# Mutations in a nanobody against a Bacillus integrase

Target, an integrase from Bacillus: MTRISTKDFRNLPIEKWNVTTFREYLKHVHEERYKIPYVTRSHAIEGRMLKAFIAEYKPEATKQFIDACFADYKPTREYPGLNFAFMYSYMKSRLLPRILEEIRRKGAHLSRNTEHISVSTEEIIDYL

Starting nanobody, numbered sequentially along the chain: QVQLQESGGGLVQPGGSLRLSCAASGFTVRNYWMSWVRQAPGEGREWVSTIDADTGRKYYADSVEGRFTIARDNVKNTLYLLMDSLKSDDTAVYYCARIRVNTGGIEFDYWGQGTQVTVSS

The predicted pose of the binder on its target:
């Protein structure tokens, strides 16, 4: 039985993603979207920022935040790429609250569905 | 004019403690991410610790976590590094540096001249 590498973001369950997994993910998405390598000037500081972020917000929110930052950022010739330090410093306050609210709302729906599995007026209304 | 001046280095025995200071002028320490970086003889520069301007969250290299504490005094406009349980491997020139973040990453835009820390028996 082979353990899934923490570098293997394609196969590793999101709840098990760590700093190594997210670094590989950042590199992959950045190169795929912008066609240039992911670059950071302080790998150690960025890694610590990412570790603290994962601990605070958990892997799912971290991934959704990173994905939202890549979708939002408009590259220029002078600044063709992105990095996690920039996401954290300049994009977090604008993008993260909506992500956390959506995760909370989805969790509330799942909890409500489990609690009211047979009949739920709120669940029926949501489908209408 | 932005200036950073480190002090508080010296000779200490293994297991000892030191407090380094970094007096800042020309800007407010509270408003910037600030770091300590060290350089041992014949080695490259090694990041030690950083404090987040906005949240006050503190980050440490693995080699110093649990032994060193970064702090700032907004009244004195000064950054500190409290070093406990010092080891011979901690011998280095210690620099404080100001951080600038851009889309190319984290950049140290101003440095002090450094203070020597020597840990020897």
């Amino acid at each position: 039985m082979t353990r899934i590498s923490t570098k293997d973001f394609r196969n590793l369950p999101i709840e098990k993603w760590n700093v190594t997994t997210f670094r590989e993910y950042l590199k992959h998405v950045h190169e795929e979207r912008y066609k240039i390598p992911y670059v950071t000037r302080s790998h150690a500081i960025e890694g610590r920022m990412l570790k603290a972020f994962i601990a605070e917000y958990k892997p799912e929110a971290t991934k959704q935040f990173i994905d939202a930052c890549f979708a939002d950022y408009k590259p220029t010739r002078e600044y063709p790429g992105l990095n996690f330090a920039f996401m954290y410093s300049y994009m977090k306050s604008r993008l993260l609250p909506r992500i956390l609210e959506e995760i909370r709302r989805k969790g509330a729906h799942l909890s409500r569905n489990t609690e009211h599995i047979s009949v739920s007026t709120e669940e029926i209304i949501d489908y209408l | 004019q932005v200036q950073l001046q480190e002090s508080g280095g010296g000779l200490v025995q293994p297991g000892g403690s030191l407090r380094l200071s970094c007096a800042a002028s020309g800007f407010t320490v509270r408003n910037y991410w600030m770091s300590w970086v060290r350089q041992a003889p014949g080695e490259g520069r090694e990041w030690v610790s950083t404090i987040d301007a906005d949240t006050g969250r503190k980050y440490y290299a693995d080699s110093v976590e649990g032994r060193f504490t970064i702090a700032r005094d907004n009244v004195k406009n000064t950054l500190y590094l409290l070093m406990d349980s010092l080891k011979s491997d901690d011998t280095a020139v210690y620099y404080c540096a100001r951080i600038r973040v851009n889309t190319g990453g984290i950049e140290f835009d101003y440095w002090g001249q450094g203070t020597q820390v020597t840990v020897s028996s």

All structures and binding outcomes described here were predicted by computation, and none was measured.

Step 1. Asparagine 102 in the nanobody's CDR3 loop, whose backbone hydrogen-bonded to target Asn83, was mutated to glycine. By the model, the variant was far less likely to bind than the starting design, which remained the current lead. It could not be placed reliably on the target. Glycine allows a backbone unusual freedom, so the loop may have lost the shape needed to meet Asn83.

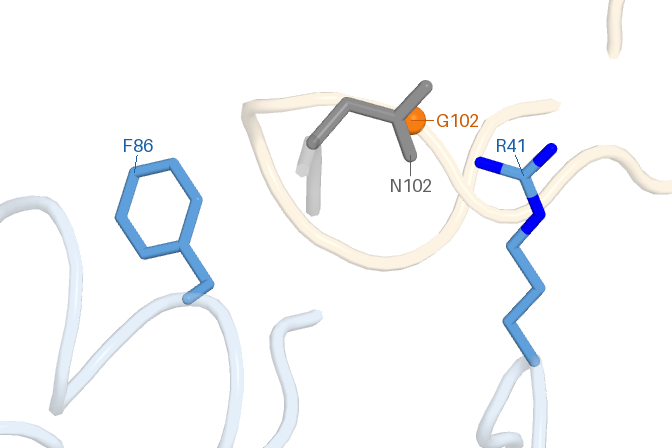
Asparagine 102 (gray) to glycine (orange), with target Arg41 and Phe86 in blue. Throughout, dashed lines are the polar contacts of just the one model drawn; some don't hold up in repeat predictions, and the text doesn't count them.

Step 2. Arginine 57 in CDR2, which lay against target Ala52 and formed a salt bridge with Glu56, was changed to isoleucine. The predicted likelihood of binding hardly moved, and the mutation was not kept. Ile57 lost both contacts and only grazed target Tyr88, suggesting that the salt bridge contributed little.

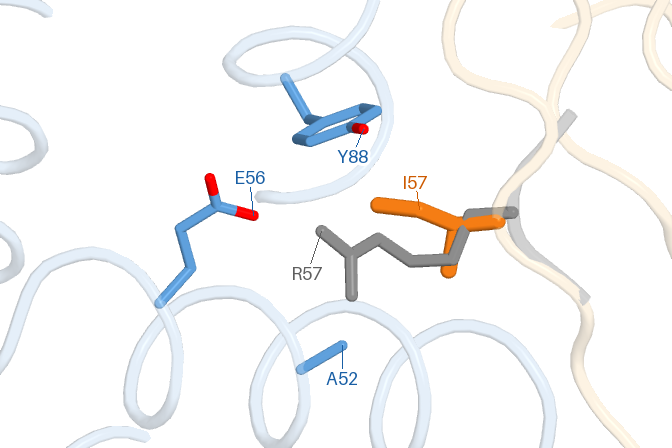
Arginine 57 to isoleucine, with target Ala52, Glu56 and Tyr88.

Step 3. Aspartate 52 in CDR2, a hydrogen-bond partner of target Tyr88, was mutated to glutamate. The model rated this variant far more likely to bind, and it became the current lead. Glu52 kept the hydrogen bond and also packed against Tyr88, while nanobody Arg57 lost contact with target Ala52. The extra methylene probably let the acid reach its partner more comfortably while covering some of the ring.

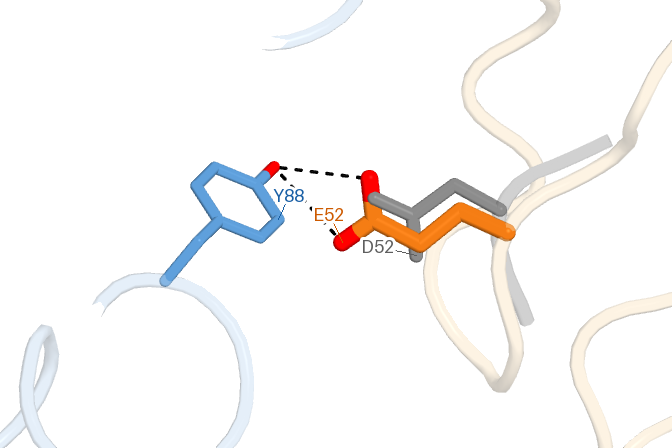
Aspartate 52 to glutamate, beside target Tyr88.

Step 4. Glycine 104 in CDR3, which brushed target Val39, Thr40, Arg41 and Asn83, was changed to threonine. Binding was predicted to be about as likely as before, so glycine stayed. Thr104 made the same glancing contacts, and a new contact between nanobody Val101 and target Ser89 brought no evident benefit.

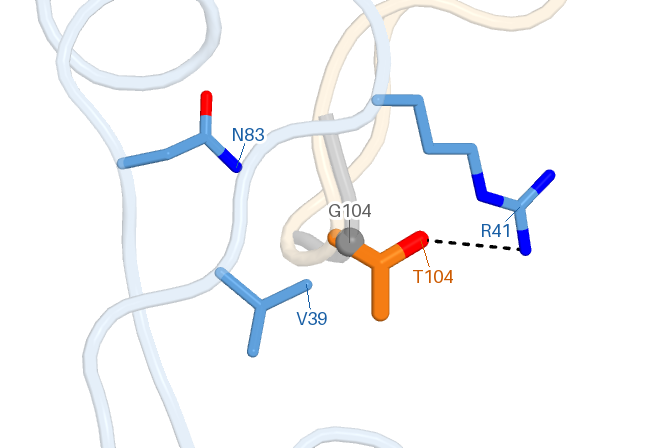
Glycine 104 to threonine, near target Val39, Arg41 and Asn83.

Step 5. Framework tyrosine 59, which rested on target Arg48 and Met49, was mutated to methionine. This variant was less likely to bind than the current lead, by the model. Met59 touched the same residues, but nanobody Arg57 now hydrogen-bonded to target Tyr88 and approached the similarly charged target Lys92. Nanobody Val101 also lost its backbone hydrogen bond to target Tyr90. A rigid ring may have seated the nanobody better than a flexible chain.

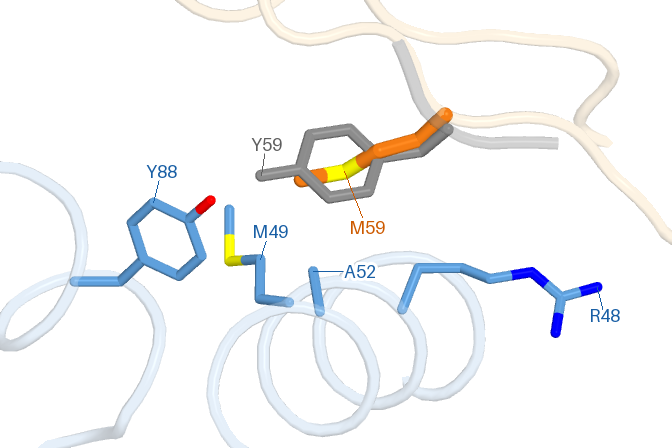
Tyrosine 59 to methionine, with target Arg48, Met49, Ala52 and Tyr88.

Step 6. Valine 101 in CDR3 was changed to glutamine. The valine had packed against target Ala85, Phe86 and Tyr90, with a backbone hydrogen bond to the last. The model judged binding far less likely, and valine was retained. No dependable arrangement of the complex emerged, plausibly because a polar amide suited this largely hydrophobic patch poorly.

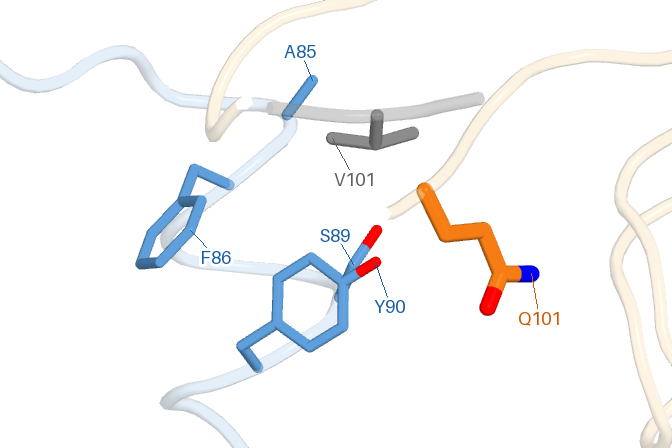
Valine 101 to glutamine, laid onto the earlier design's pose, with target Ala85, Phe86, Ser89 and Tyr90.

Step 7. Threonine 103 in CDR3, which contacted target Tyr73 and Phe86 and hydrogen-bonded through its backbone to Asn83, was mutated to proline. Predicted to be more likely to bind, the variant took over as the current lead. Pro103 kept those contacts, and both it and nanobody Asn102 gained contact with target Tyr79, although Val101 lost its hydrogen bond to target Tyr90. Proline probably stiffened the loop while offering a nonpolar ring to the aromatic residues.

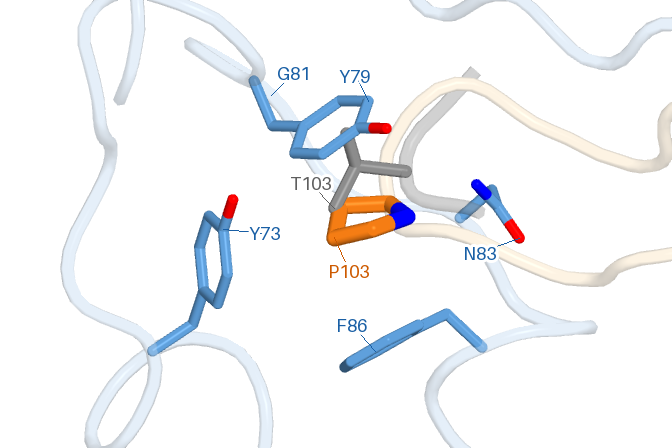
Threonine 103 to proline, with target Tyr73, Tyr79, Gly81, Asn83 and Phe86.

Step 8. Glycine 104, now in light contact with target Val39, Arg41, Tyr79 and Asn83, was changed to isoleucine. The computed likelihood of binding fell, and the mutation was dropped. Ile104 packed against target Tyr79, and nanobody Val101 regained its hydrogen bond to target Tyr90. These added contacts did not explain the decline.

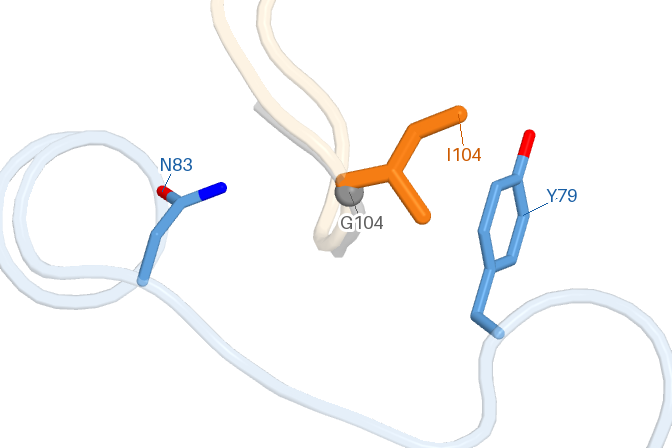
Glycine 104 to isoleucine, near target Tyr79 and Asn83.

Step 9. Aspartate 54 in CDR2, which had no persistent contact with the target, was mutated to glycine. The model found binding about equally likely, and the current lead stood. Gly54 made no lasting contact either, consistent with a position outside the interface.

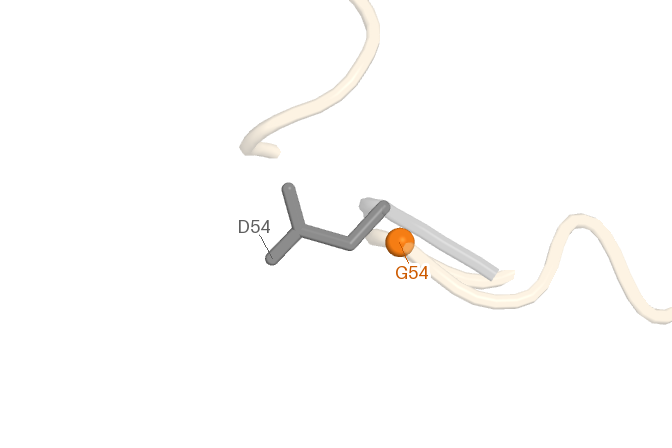
Aspartate 54 to glycine, with no target residue close enough to be drawn.

Step 10. Tyrosine 59, still lying against target Arg48 and Met49, was changed to isoleucine. Binding became less likely in the model, so tyrosine remained. Ile59 kept only the Arg48 contact. Nanobody Glu65 gained a salt bridge with target Arg48, while Arg57 again came near target Lys92. As with methionine, losing the broad ring may have shifted the nanobody and brought positive charges together.

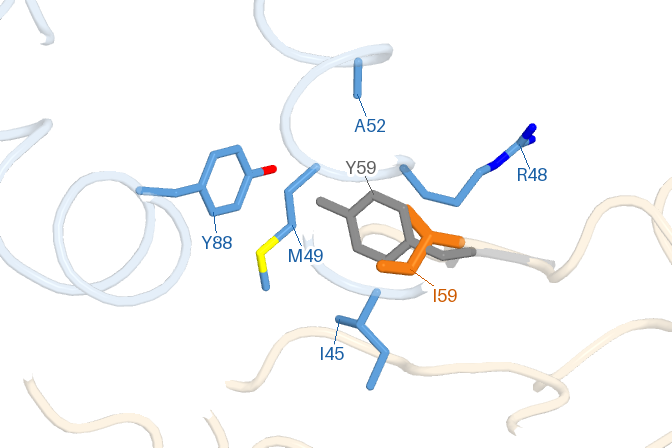
Tyrosine 59 to isoleucine, with target Ile45, Arg48, Met49, Ala52 and Tyr88.

Step 11. Valine 101, in contact with target Ala85, Phe86 and Tyr90, was mutated to isoleucine. The result was more likely to bind, by the model, and was carried forward. Ile101 preserved these contacts and also reached target Ser89. A slightly larger branched hydrocarbon probably filled the patch better without burying a polar group.

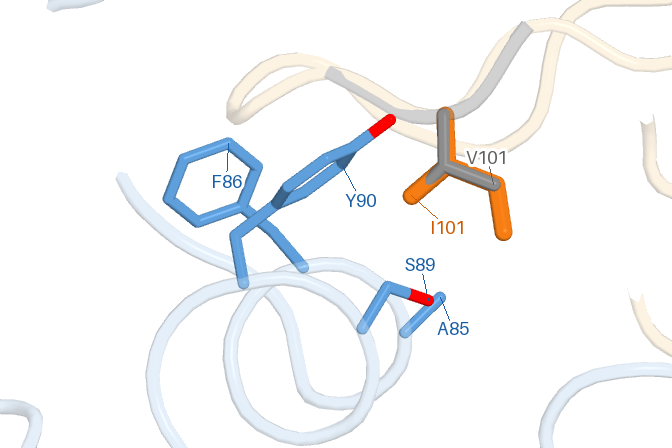
Valine 101 to isoleucine, with target Ala85, Phe86, Ser89 and Tyr90.

Step 12. Asparagine 102, which now touched target Tyr79 as well as hydrogen-bonding to Asn83, was changed to threonine. The predicted likelihood of binding rose, making this variant the current lead. Thr102 had the same partners, so contacts alone did not account for the gain. Its branched side chain may have restrained the backbone, in contrast to glycine.

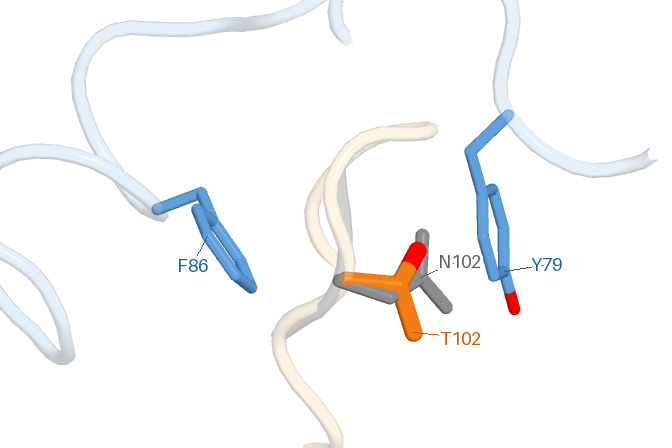
Asparagine 102 to threonine, near target Tyr79 and Phe86.

Step 13. Isoleucine 101, seated against target Ala85, Phe86, Ser89 and Tyr90, was mutated to glutamate. The model made this variant far less likely to bind, and it was set aside. Glu101 touched and hydrogen-bonded to Ser89 but lost the other contacts. Together with the glutamine result, this suggested that a polar group could not substitute for hydrophobic packing here.

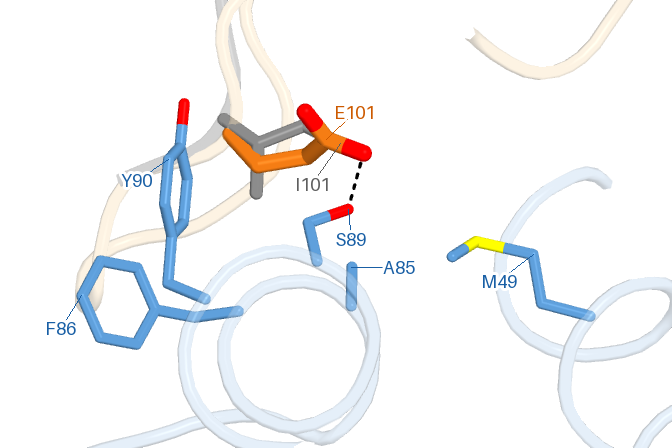
Isoleucine 101 to glutamate, with target Met49, Ala85, Phe86, Ser89 and Tyr90.

Step 14. Proline 103, which lay against target Tyr73, Tyr79 and Phe86 with a backbone hydrogen bond to Asn83, was changed to leucine. Proline was kept, because the variant was computed to be less likely to bind. Leu103 retained those contacts and added target Leu82. However, nanobody Thr102 lost target Tyr79, and Ile101 lost target Phe86 while gaining a backbone hydrogen bond to Tyr90. The bulkier, less constrained residue may have displaced its neighbours.

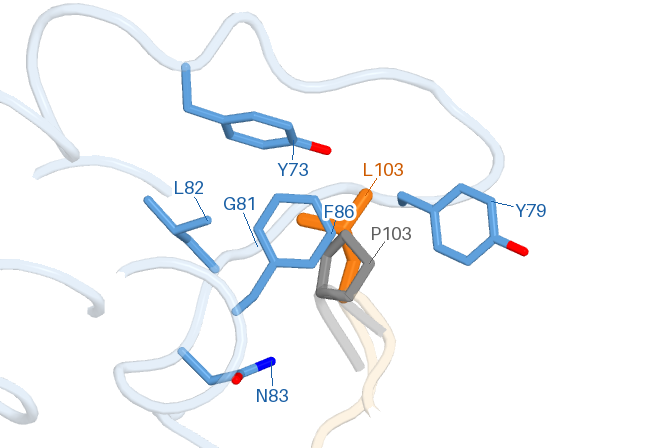
Proline 103 to leucine, with target Tyr73, Tyr79, Gly81, Leu82, Asn83 and Phe86.

Step 15. Glycine 105 in CDR3, which skimmed target Arg41 and Asn83, was mutated to threonine. By the model, binding was less likely than for the current lead. Thr105 made similarly faint contacts, while nanobody Pro103 gained target Leu82 and nanobody Ile106 lost target Ile45. A side chain here may have altered the loop's path.

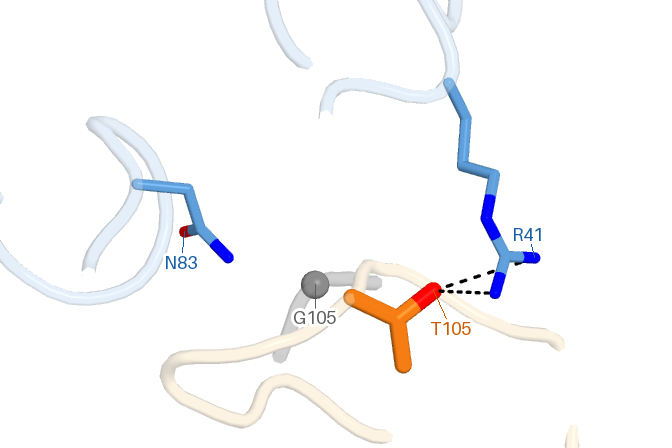
Glycine 105 to threonine, near target Arg41 and Asn83.

Step 16. Threonine 102, resting on target Tyr79 with its backbone hydrogen-bonded to Asn83, was changed to tyrosine. The mutation lowered the modelled likelihood of binding and was not adopted. Tyr102 kept both contacts, leaving the cause unclear, although a compact branched residue may have supported the loop better than a large ring.

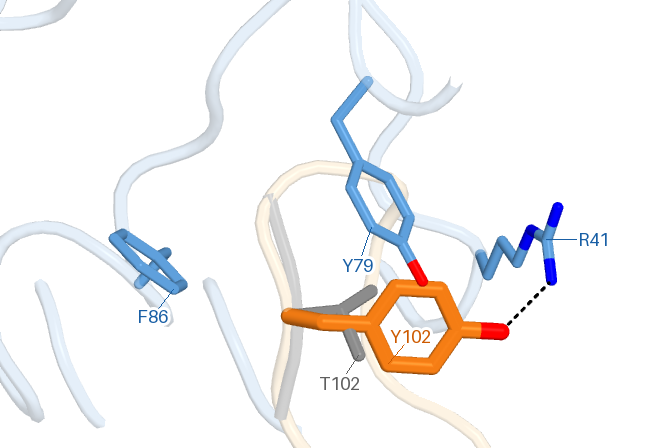
Threonine 102 to tyrosine, with target Arg41, Tyr79 and Phe86.

The best design overall combined four mutations: aspartate 52 to glutamate, valine 101 to isoleucine, asparagine 102 to threonine and threonine 103 to proline. By the model, it was far more likely to bind than the starting nanobody, and its interface was predicted with confidence.

Final nanobody: QVQLQESGGGLVQPGGSLRLSCAASGFTVRNYWMSWVRQAPGEGREWVSTIEADTGRKYYADSVEGRFTIARDNVKNTLYLLMDSLKSDDTAVYYCARIRITPGGIEFDYWGQGTQVTVSS

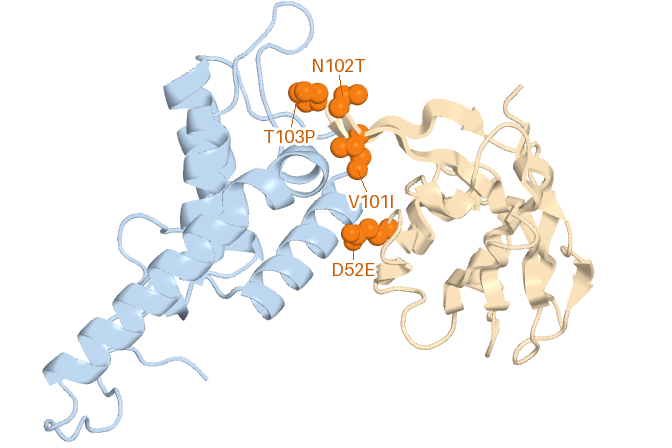
The final complex, with the target in pale blue, the nanobody in pale orange and the side chains that differ from the start as orange spheres.

Against this target, the predictions favored a CDR3 fitted closely to the aromatic surface formed by target Tyr73, Tyr79, Phe86 and Tyr90. This meant a branched hydrophobic residue at nanobody position 101, preferably isoleucine, followed by a compact threonine at 102 and a rigid proline at 103, whose backbones both hydrogen-bonded to target Asn83. Outside CDR3, they favored glutamate at 52 to meet target Tyr88, and tyrosine at 59 over target Arg48 and Met49.

Several untested nanobody residues completed the predicted interface. Trp33 covered target Met49 and Tyr88, and Trp47, Ile106 and Phe108 gathered around target Ile45. Nanobody Asp62 and Glu107 formed salt bridges with target Arg48 and Arg41, respectively.

The predictions disfavored polar or charged side chains at nanobody position 101, glycine or tyrosine at 102, leucine at 103 and aliphatic replacements at 59. Glycine was best retained at 104 and 105, although 104 tolerated threonine. Additional contacts alone were an unreliable guide, since several variants gained them and were still predicted to be less likely to bind.